# Substitutions in a nanobody against egg-white cystatin

## The starting design

The starting design was a 112-residue nanobody (VHH) modelled against egg-white cystatin from Sauria. The structures and outcomes described here all came from computation, and no affinity was measured.

Target sequence: EEGEGKLPGFPRPMNPNDPGVRRAARFGVYRYNNSSNDIFLFKESRITKAMVQVVRGLKYMLNVEIGRTVCDKRGHSNLDSCDFQKKKKLCYFEVWTIPWLQRVQVLLALCH

Starting binder sequence: EVQLVESGGGLVQAGGSLRLSCVASGITISTSLMAWYRQPPGNERDWVATIYRGRTFYADSVKGRFTVSRDNAKNTLYLQMNSLEPEDTATYYCWDNPEDIWGQGTLVTVSS

A model of the two together, with the target as the first chain:
């Protein structure tokens, strides 16, 4: 069902402003917030490096700075409207997507 | 201002061929992830084929019979459909992933 793309291509650089890159980073952020003990939500503040690999879908490999926001985890979920506080973390996300099947999986989220 | 317009549908006998076109305006599609879907009468919209940066993926039901391609100079996506079967009867839609927009569709009817 996934088609003929069984053999992986080489990873290629992507513009950090690419809509697919930004969407993948947001999924990494959702994963971080779901596992974090912080009472405030974090949001991507800067994507510093992005690579994509065509596998049986698109695998994104992203270096992302995330920032603590003023939005409480138990409140509203609209991250786009949340202002930043000062605290930042550096993260590496691997996110696998199949956009034409509306599937996404965060393979790795390492933040420090 | 961003539009996708499908054409090339019609009535064709089983075993026949048809080429669908999807002309894009307001965006350049040369590097976009794009896909074809179809909606058989009374059924849900199903994925058919995807193209992204020279890689192609196909649903099992059309593999070997359908070919997706694009002409960057004409900003047009194509679906070549060979060995058509009555089960291929559907309205065919093109989809642009970055903008998440759809065309209005073109009807393909395959008679036995």
């Amino acid at each position: 069902e996934e088609g003929e793309g069984k053999l992986p291509g080489f990873p290629r650089p992507m513009n950090p402003n690419d809509p697919g890159v930004r969407r993948a980073a947001r999924f990494g952020v959702y994963r971080y917030n779901n596992s974090s003990n912080d009472i405030f939500l974090f949001k991507e503040s800067r994507i510093t490096k992005a690579m994509v690999q065509v596998v049986r879908g698109l695998k994104y490999m992203l270096n992302v700075e995330i920032g603590r926001t003023v939005c409480d985890k138990r409140g509203h979920s609209n991250l786009d409207s949340c202002d930043f506080q000062k605290k930042k973390k550096l993260c590496y996300f691997e996110v696998w997507t199949i956009p034409w099947l509306q599937r996404v999986q965060v393979l790795l989220a390492l933040c420090h | 201002e961003v539009q996708l317009v499908e054409s090339g549908g019609g009535l064709v006998q089983a075993g026949g061929s048809l080429r669908l076109s999807c002309v894009a305006s307001g965006i350049t599609i040369s590097t976009s992830l794009m896909a074809w879907y179809r909606q058989p009468p009374g059924n849900e919209r199903d994925w058919v084929a995807t193209i992204y940066r020279g890689r192609t993926f196909y649903a099992d039901s059309v593999k070997g019979r359908f070919t997706v391609s694009r002409d960057n100079a004409k900003n047009t996506l194509y679906l070549q459909m060979n060995s058509l079967e009555p089960e291929d009867t559907a309205t065919y839609y093109c989809w642009d992933n970055p903008e998440d927009i759809w065309g209005q569709g073109t009807l393909v009817t395959v008679s036995s």

Residues are numbered sequentially along each chain, without an antibody numbering scheme.

The binder gathered around target W100, a loop residue. Binder L33 in CDR1, W47 in the framework, T50 and F57 in CDR2, and W95 in CDR3 all lay against it, while framework Y37 hydrogen-bonded to its backbone. Binder Y52, R55 and F57 covered target V54 on a nearby strand, and binder R53 sat close to target R12.

Each variant was compared with the reference, meaning the best design up to that point.

## L33I + T50I

The predicted effect of L33I + T50I on binding was strongly unfavorable. In the reference, binder L33 touched target L58, P99 and W100, and binder T50 also met W100. The variant could not be placed reliably, so its contacts were unknown. Reshaping two neighbors of the tryptophan may have spoiled the fit, but neither substitution could be blamed alone.

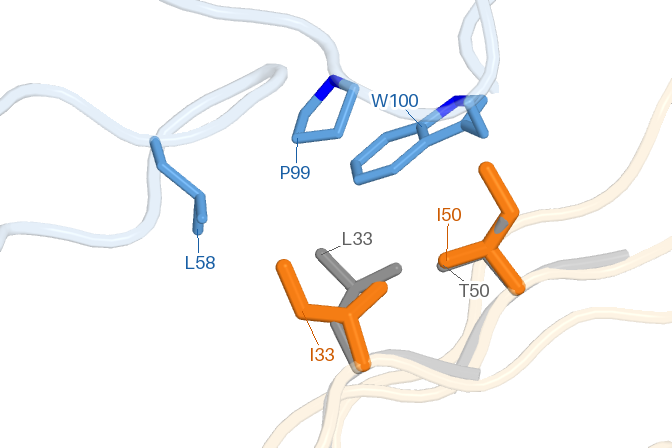
L33I + T50I laid onto the reference pose, with old side chains in gray, new ones in orange, and target L58, P99 and W100 in blue. Dashes in these pictures mark polar contacts in a single prediction; the text goes by what most predictions agree on, which may be fewer bonds.

## L33I + R53E

With L33I + R53E present, the binder's modelled hold on the target loosened. Glutamate at binder position 53 could in principle have turned repulsion from target R12 into attraction, while isoleucine again altered the side chain facing target L58, P99 and W100. No dependable pose emerged to show either effect, and the pair was dropped.

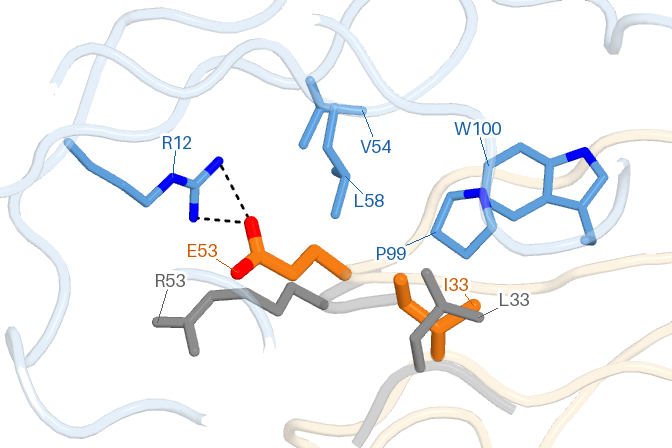
L33I + R53E, shown with target R12, V54, L58, P99 and W100.

## N97T

N97T in the binder's CDR3 greatly weakened predicted binding. The asparagine had only grazed target R23 and P99, and the variant's placement was uncertain, so the contacts did not explain the loss. One possibility was that threonine, which branches at its β-carbon, disturbed the shape of the loop.

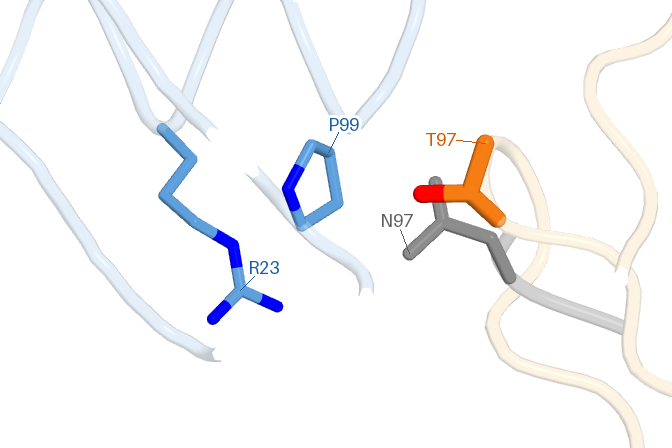
N97T, shown with target R23 and P99.

## Y52F + R53Q

When the binder carried Y52F + R53Q, its predicted affinity rose. Binder Y52 had rested on target V54 and L58, and phenylalanine kept both while adding target V52. Glutamine removed the positive charge beside target R12 and lightly brushed target R12, M14, V52 and V54. In CDR3, binder N97 and P98 gained backbone hydrogen bonds to target R23, and P98 settled against target P19.

A less polar ring on a hydrophobic patch and relief of charge repulsion were both plausible causes, though their shares could not be separated. This variant became the reference.

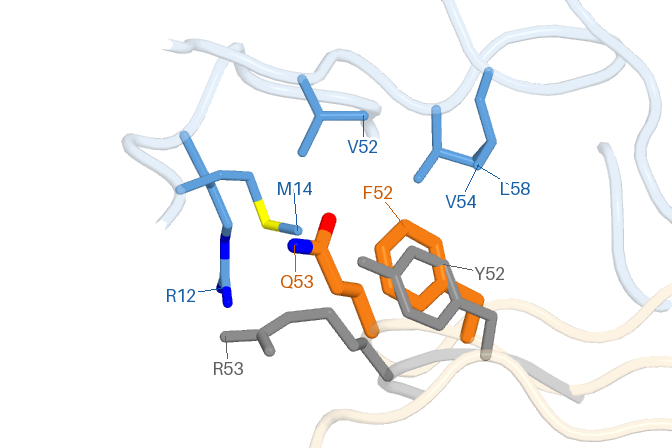
Y52F + R53Q, shown with target R12, M14, V52, V54 and L58.

## L33F

Following L33F, computed binding was sharply reduced. Leucine had fitted against target L58, P99 and W100, whereas the phenylalanine variant had no trustworthy pose. Both residues are hydrophobic, which suggested that the size or shape of the ring was the problem.

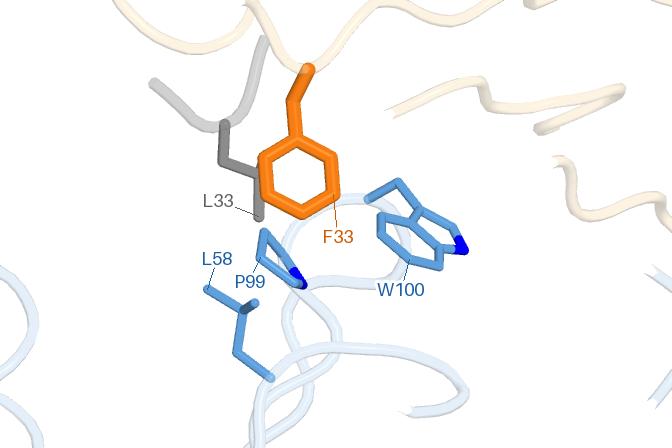
L33F, shown with target L58, P99 and W100.

## N97V + P98W

For N97V + P98W, the predicted effect on binding was unfavorable. Both backbone hydrogen bonds to target R23 disappeared. Binder V97 leaned on target P99 and W100 instead, and binder W98 met target G20 where proline had met P19.

Elsewhere, binder L33 lost target L58, binder F52 lost target V52, and binder W95 lost target P99. The new CDR3 contacts seemed to come at the expense of established packing, and the reference stood.

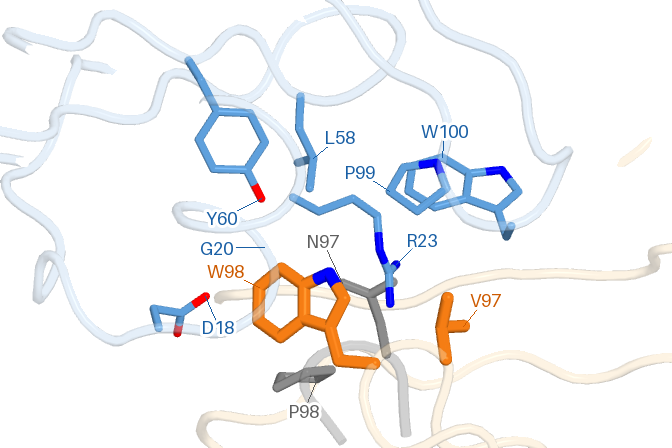
N97V + P98W, shown with target residues including G20, R23, L58, P99 and W100.

## T50L

Once T50L was present, the binder's modelled hold loosened severely. Threonine had lain directly against target W100, and no reliable pose was found with leucine. Together with the earlier pair containing T50I, this suggested that the position had little room for a larger, wholly nonpolar side chain.

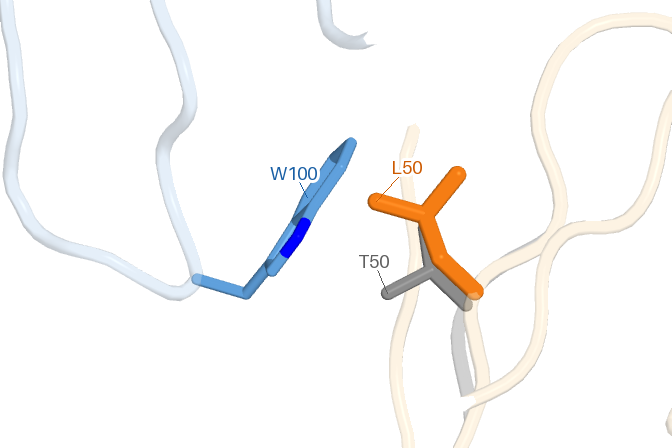
T50L, shown with target W100.

## G54I

G54I in the binder's CDR2 weakened predicted binding. Neither glycine nor isoleucine made a consistent contact with the target, but nearby binder F52 lost its contact with target V52. A bulky hydrophobic group with no partner may have shifted the loop while contributing nothing itself.

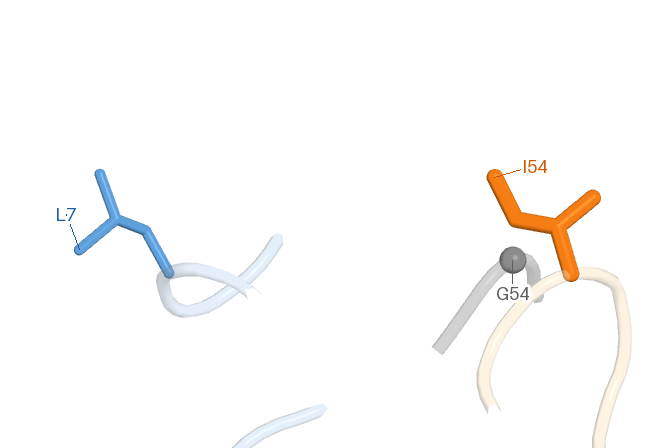
G54I, shown with target L7.

## R55Y

With the binder carrying R55Y, its computed affinity rose. Arginine had hydrogen-bonded to the backbone of target L7 and touched target V54. Tyrosine gave up the hydrogen bond, kept V54 and added target G9.

Glycine leaves its backbone accessible to a flat ring, which may have suited tyrosine. Removing another positive charge from the loop near target R12 may also have helped. R55Y joined Y52F + R53Q in the reference.

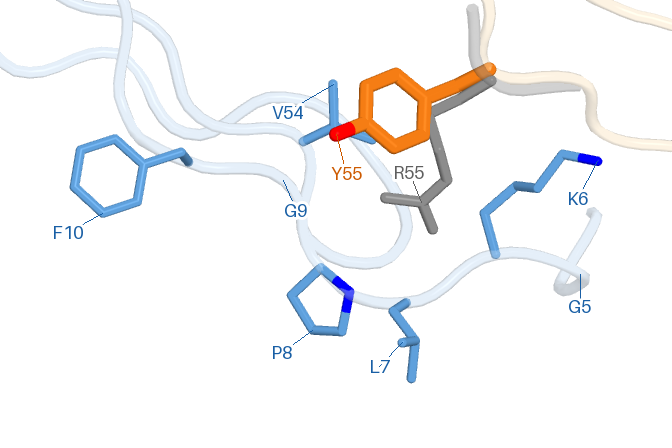
R55Y, shown with target G5 through F10 and V54.

## L33Y + P98K

After L33Y + P98K, predicted binding was greatly reduced. The substitutions replaced the leucine facing target L58, P99 and W100 and the proline facing target P19 and R23. The new contacts could not be established. The result resembled that of L33F, consistent with a poor fit for aromatic rings at binder position 33, although the lysine may have contributed.

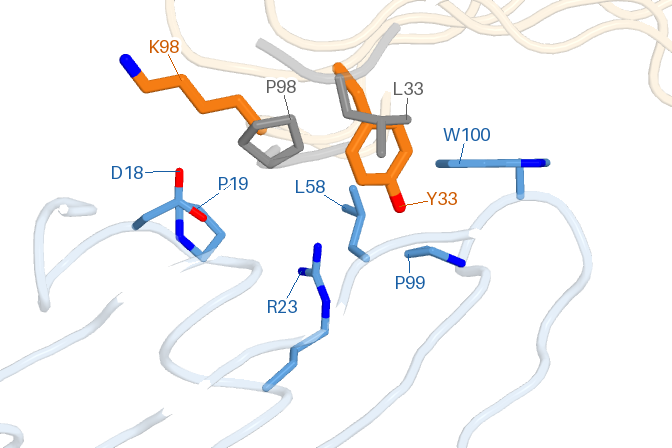
L33Y + P98K, shown with target D18, P19, R23, L58, P99 and W100.

## L33M

The computed effect of L33M on binding was strongly unfavorable. Methionine still touched target L58, P99 and W100, and the only contact lost was the backbone hydrogen bond from binder P98 to target R23. That hardly accounted for so large a drop. A flexible, unbranched chain may have reached the same partners as leucine while filling the space less well.

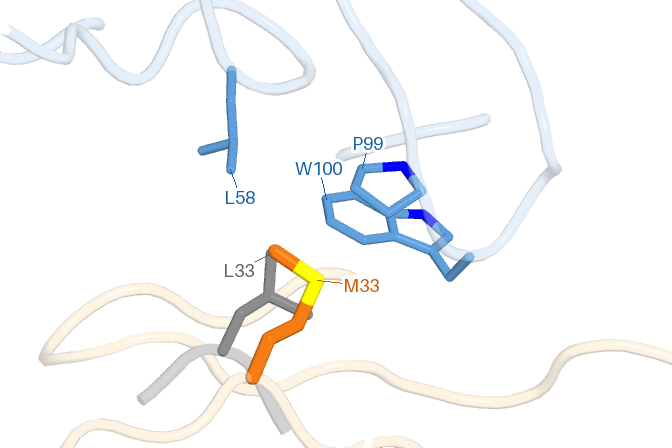
L33M, shown with target L58, P99 and W100.

## W95V

With W95V in place, the binder's predicted hold loosened. Tryptophan had spanned target P99 and W100, while valine made no lasting contact, probably because it was too short. CDR3 contacts shifted as well: binder N97 lost its hydrogen bond to target R23 and met target W100, and binder E99 reached target P19. These gains evidently did not make up for the losses.

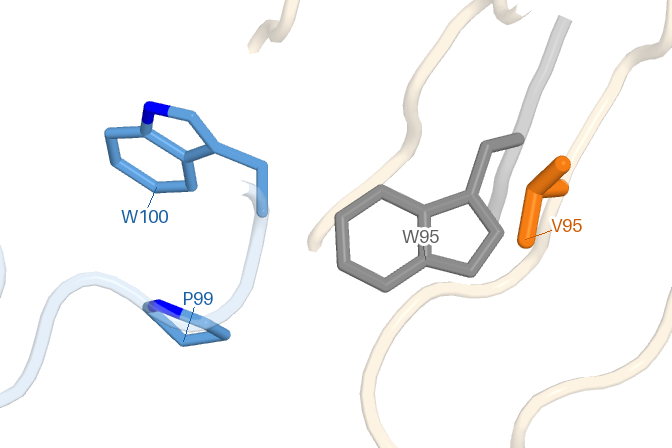
W95V, shown with target P99 and W100.

## P98N

P98N in the binder left predicted binding about as it was. Asparagine kept the contact with target P19 but lacked the backbone hydrogen bond to target R23. Neither that bond nor the proline ring therefore appeared essential. With no clear gain, the reference kept proline.

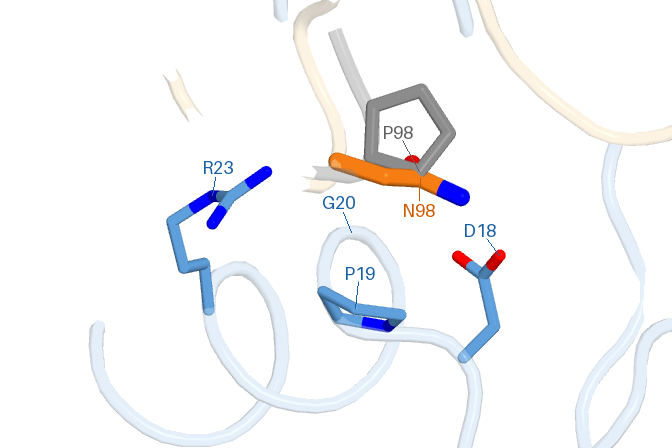
P98N, shown with target D18, P19, G20 and R23.

## Y55N

When the binder carried Y55N, its expected affinity fell. Asparagine still touched target V54 but no longer reached target G9. Since asparagine is also neutral, the result suggested that tyrosine offered useful packing surface beyond simply removing the original arginine's charge. Tyrosine was retained.

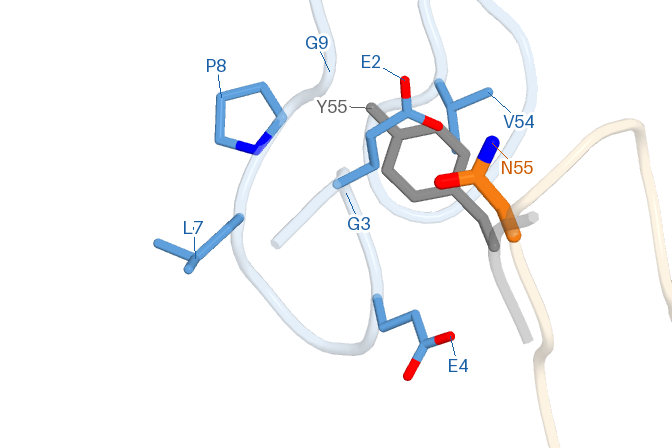
Y55N, shown with target residues including L7, P8, G9 and V54.

## N97A

Following N97A, modelled binding was essentially unaltered. Alanine preserved the backbone hydrogen bond to target R23, which did not require the asparagine side chain. This fitted the idea that β-branching had hurt the threonine and valine variants, although those were made on earlier references and valine came paired with P98W. The reference kept asparagine.

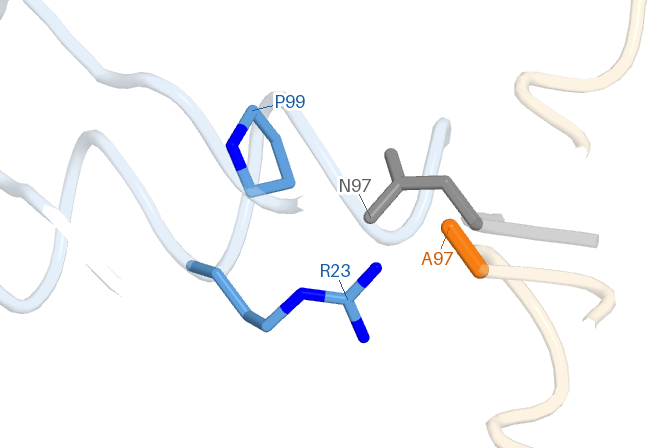
N97A, shown with target R23 and P99.

## G54E

The predicted effect of G54E on binding was favorable. Where glycine had no regular partner, glutamate formed a salt bridge with target R12, and binder F57 also gained a contact with target E4. The contrast with G54I suggested that the position could accept a side chain if it was flexible and complemented the nearby positive charge. G54E was carried forward.

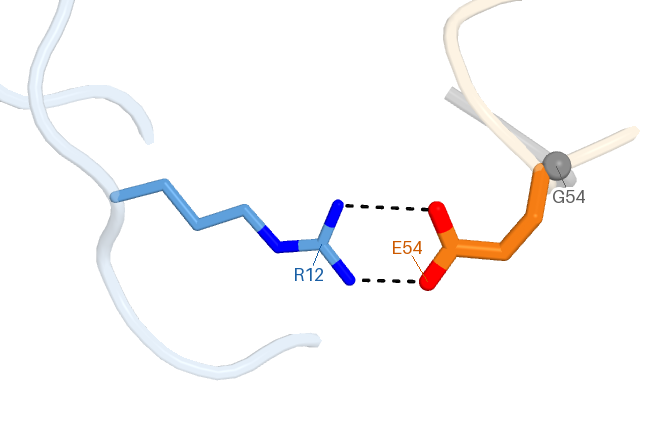
G54E, shown with target R12.

## The resulting design

The best design overall carried Y52F + R53Q + G54E + R55Y, four consecutive substitutions in CDR2. Its predicted binding was far better than that of the starting design, although confidence in the modelled interface was only moderate.

Final binder sequence: EVQLVESGGGLVQAGGSLRLSCVASGITISTSLMAWYRQPPGNERDWVATIFQEYTFYADSVKGRFTVSRDNAKNTLYLQMNSLEPEDTATYYCWDNPEDIWGQGTLVTVSS

In this model, target R12 received both a hydrogen bond from binder Q53 and the salt bridge from binder E54. Binder K63 formed another salt bridge with target E4, and the original cluster around target W100 remained.

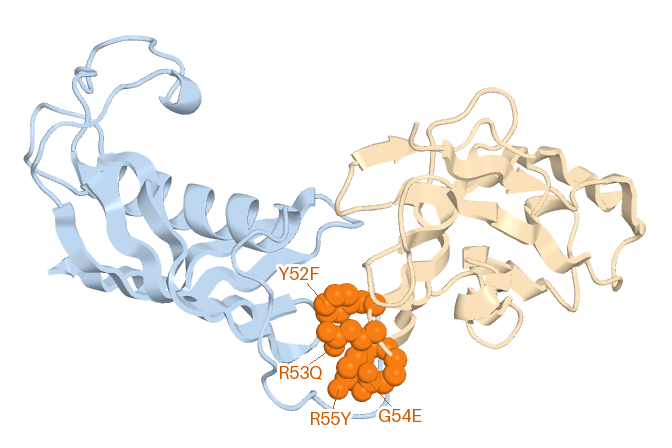
The whole final complex, with the target in pale blue, the binder in pale orange, and the side chains of Y52F + R53Q + G54E + R55Y as orange spheres.

## What this target wants from a binder

Around target L58, P99, W100 and L101, the predictions favored keeping the original fit: leucine at binder position 33, the small threonine at 50 and the broad tryptophan at 95. Binder Y37, W47 and F57 also lined this site, but were never varied.

Across target V52, V54, L58 and G9, they favored aromatic packing from binder F52 and Y55. Near target R12, they favored neutral glutamine at binder position 53 and acidic glutamate at 54, with the caveat that F52 and Q53 were only introduced together. Beside target P19 and R23 there was some latitude, as alanine at binder position 97 and asparagine at 98 were each tolerated.

The predictions argued against replacing binder L33, even with another hydrophobic residue, against larger aliphatic groups at 50, and against small side chains at 55 or 95. They also disfavored isoleucine at 54 and, more tentatively, β-branched residues at 97 and positive charge next to target R12.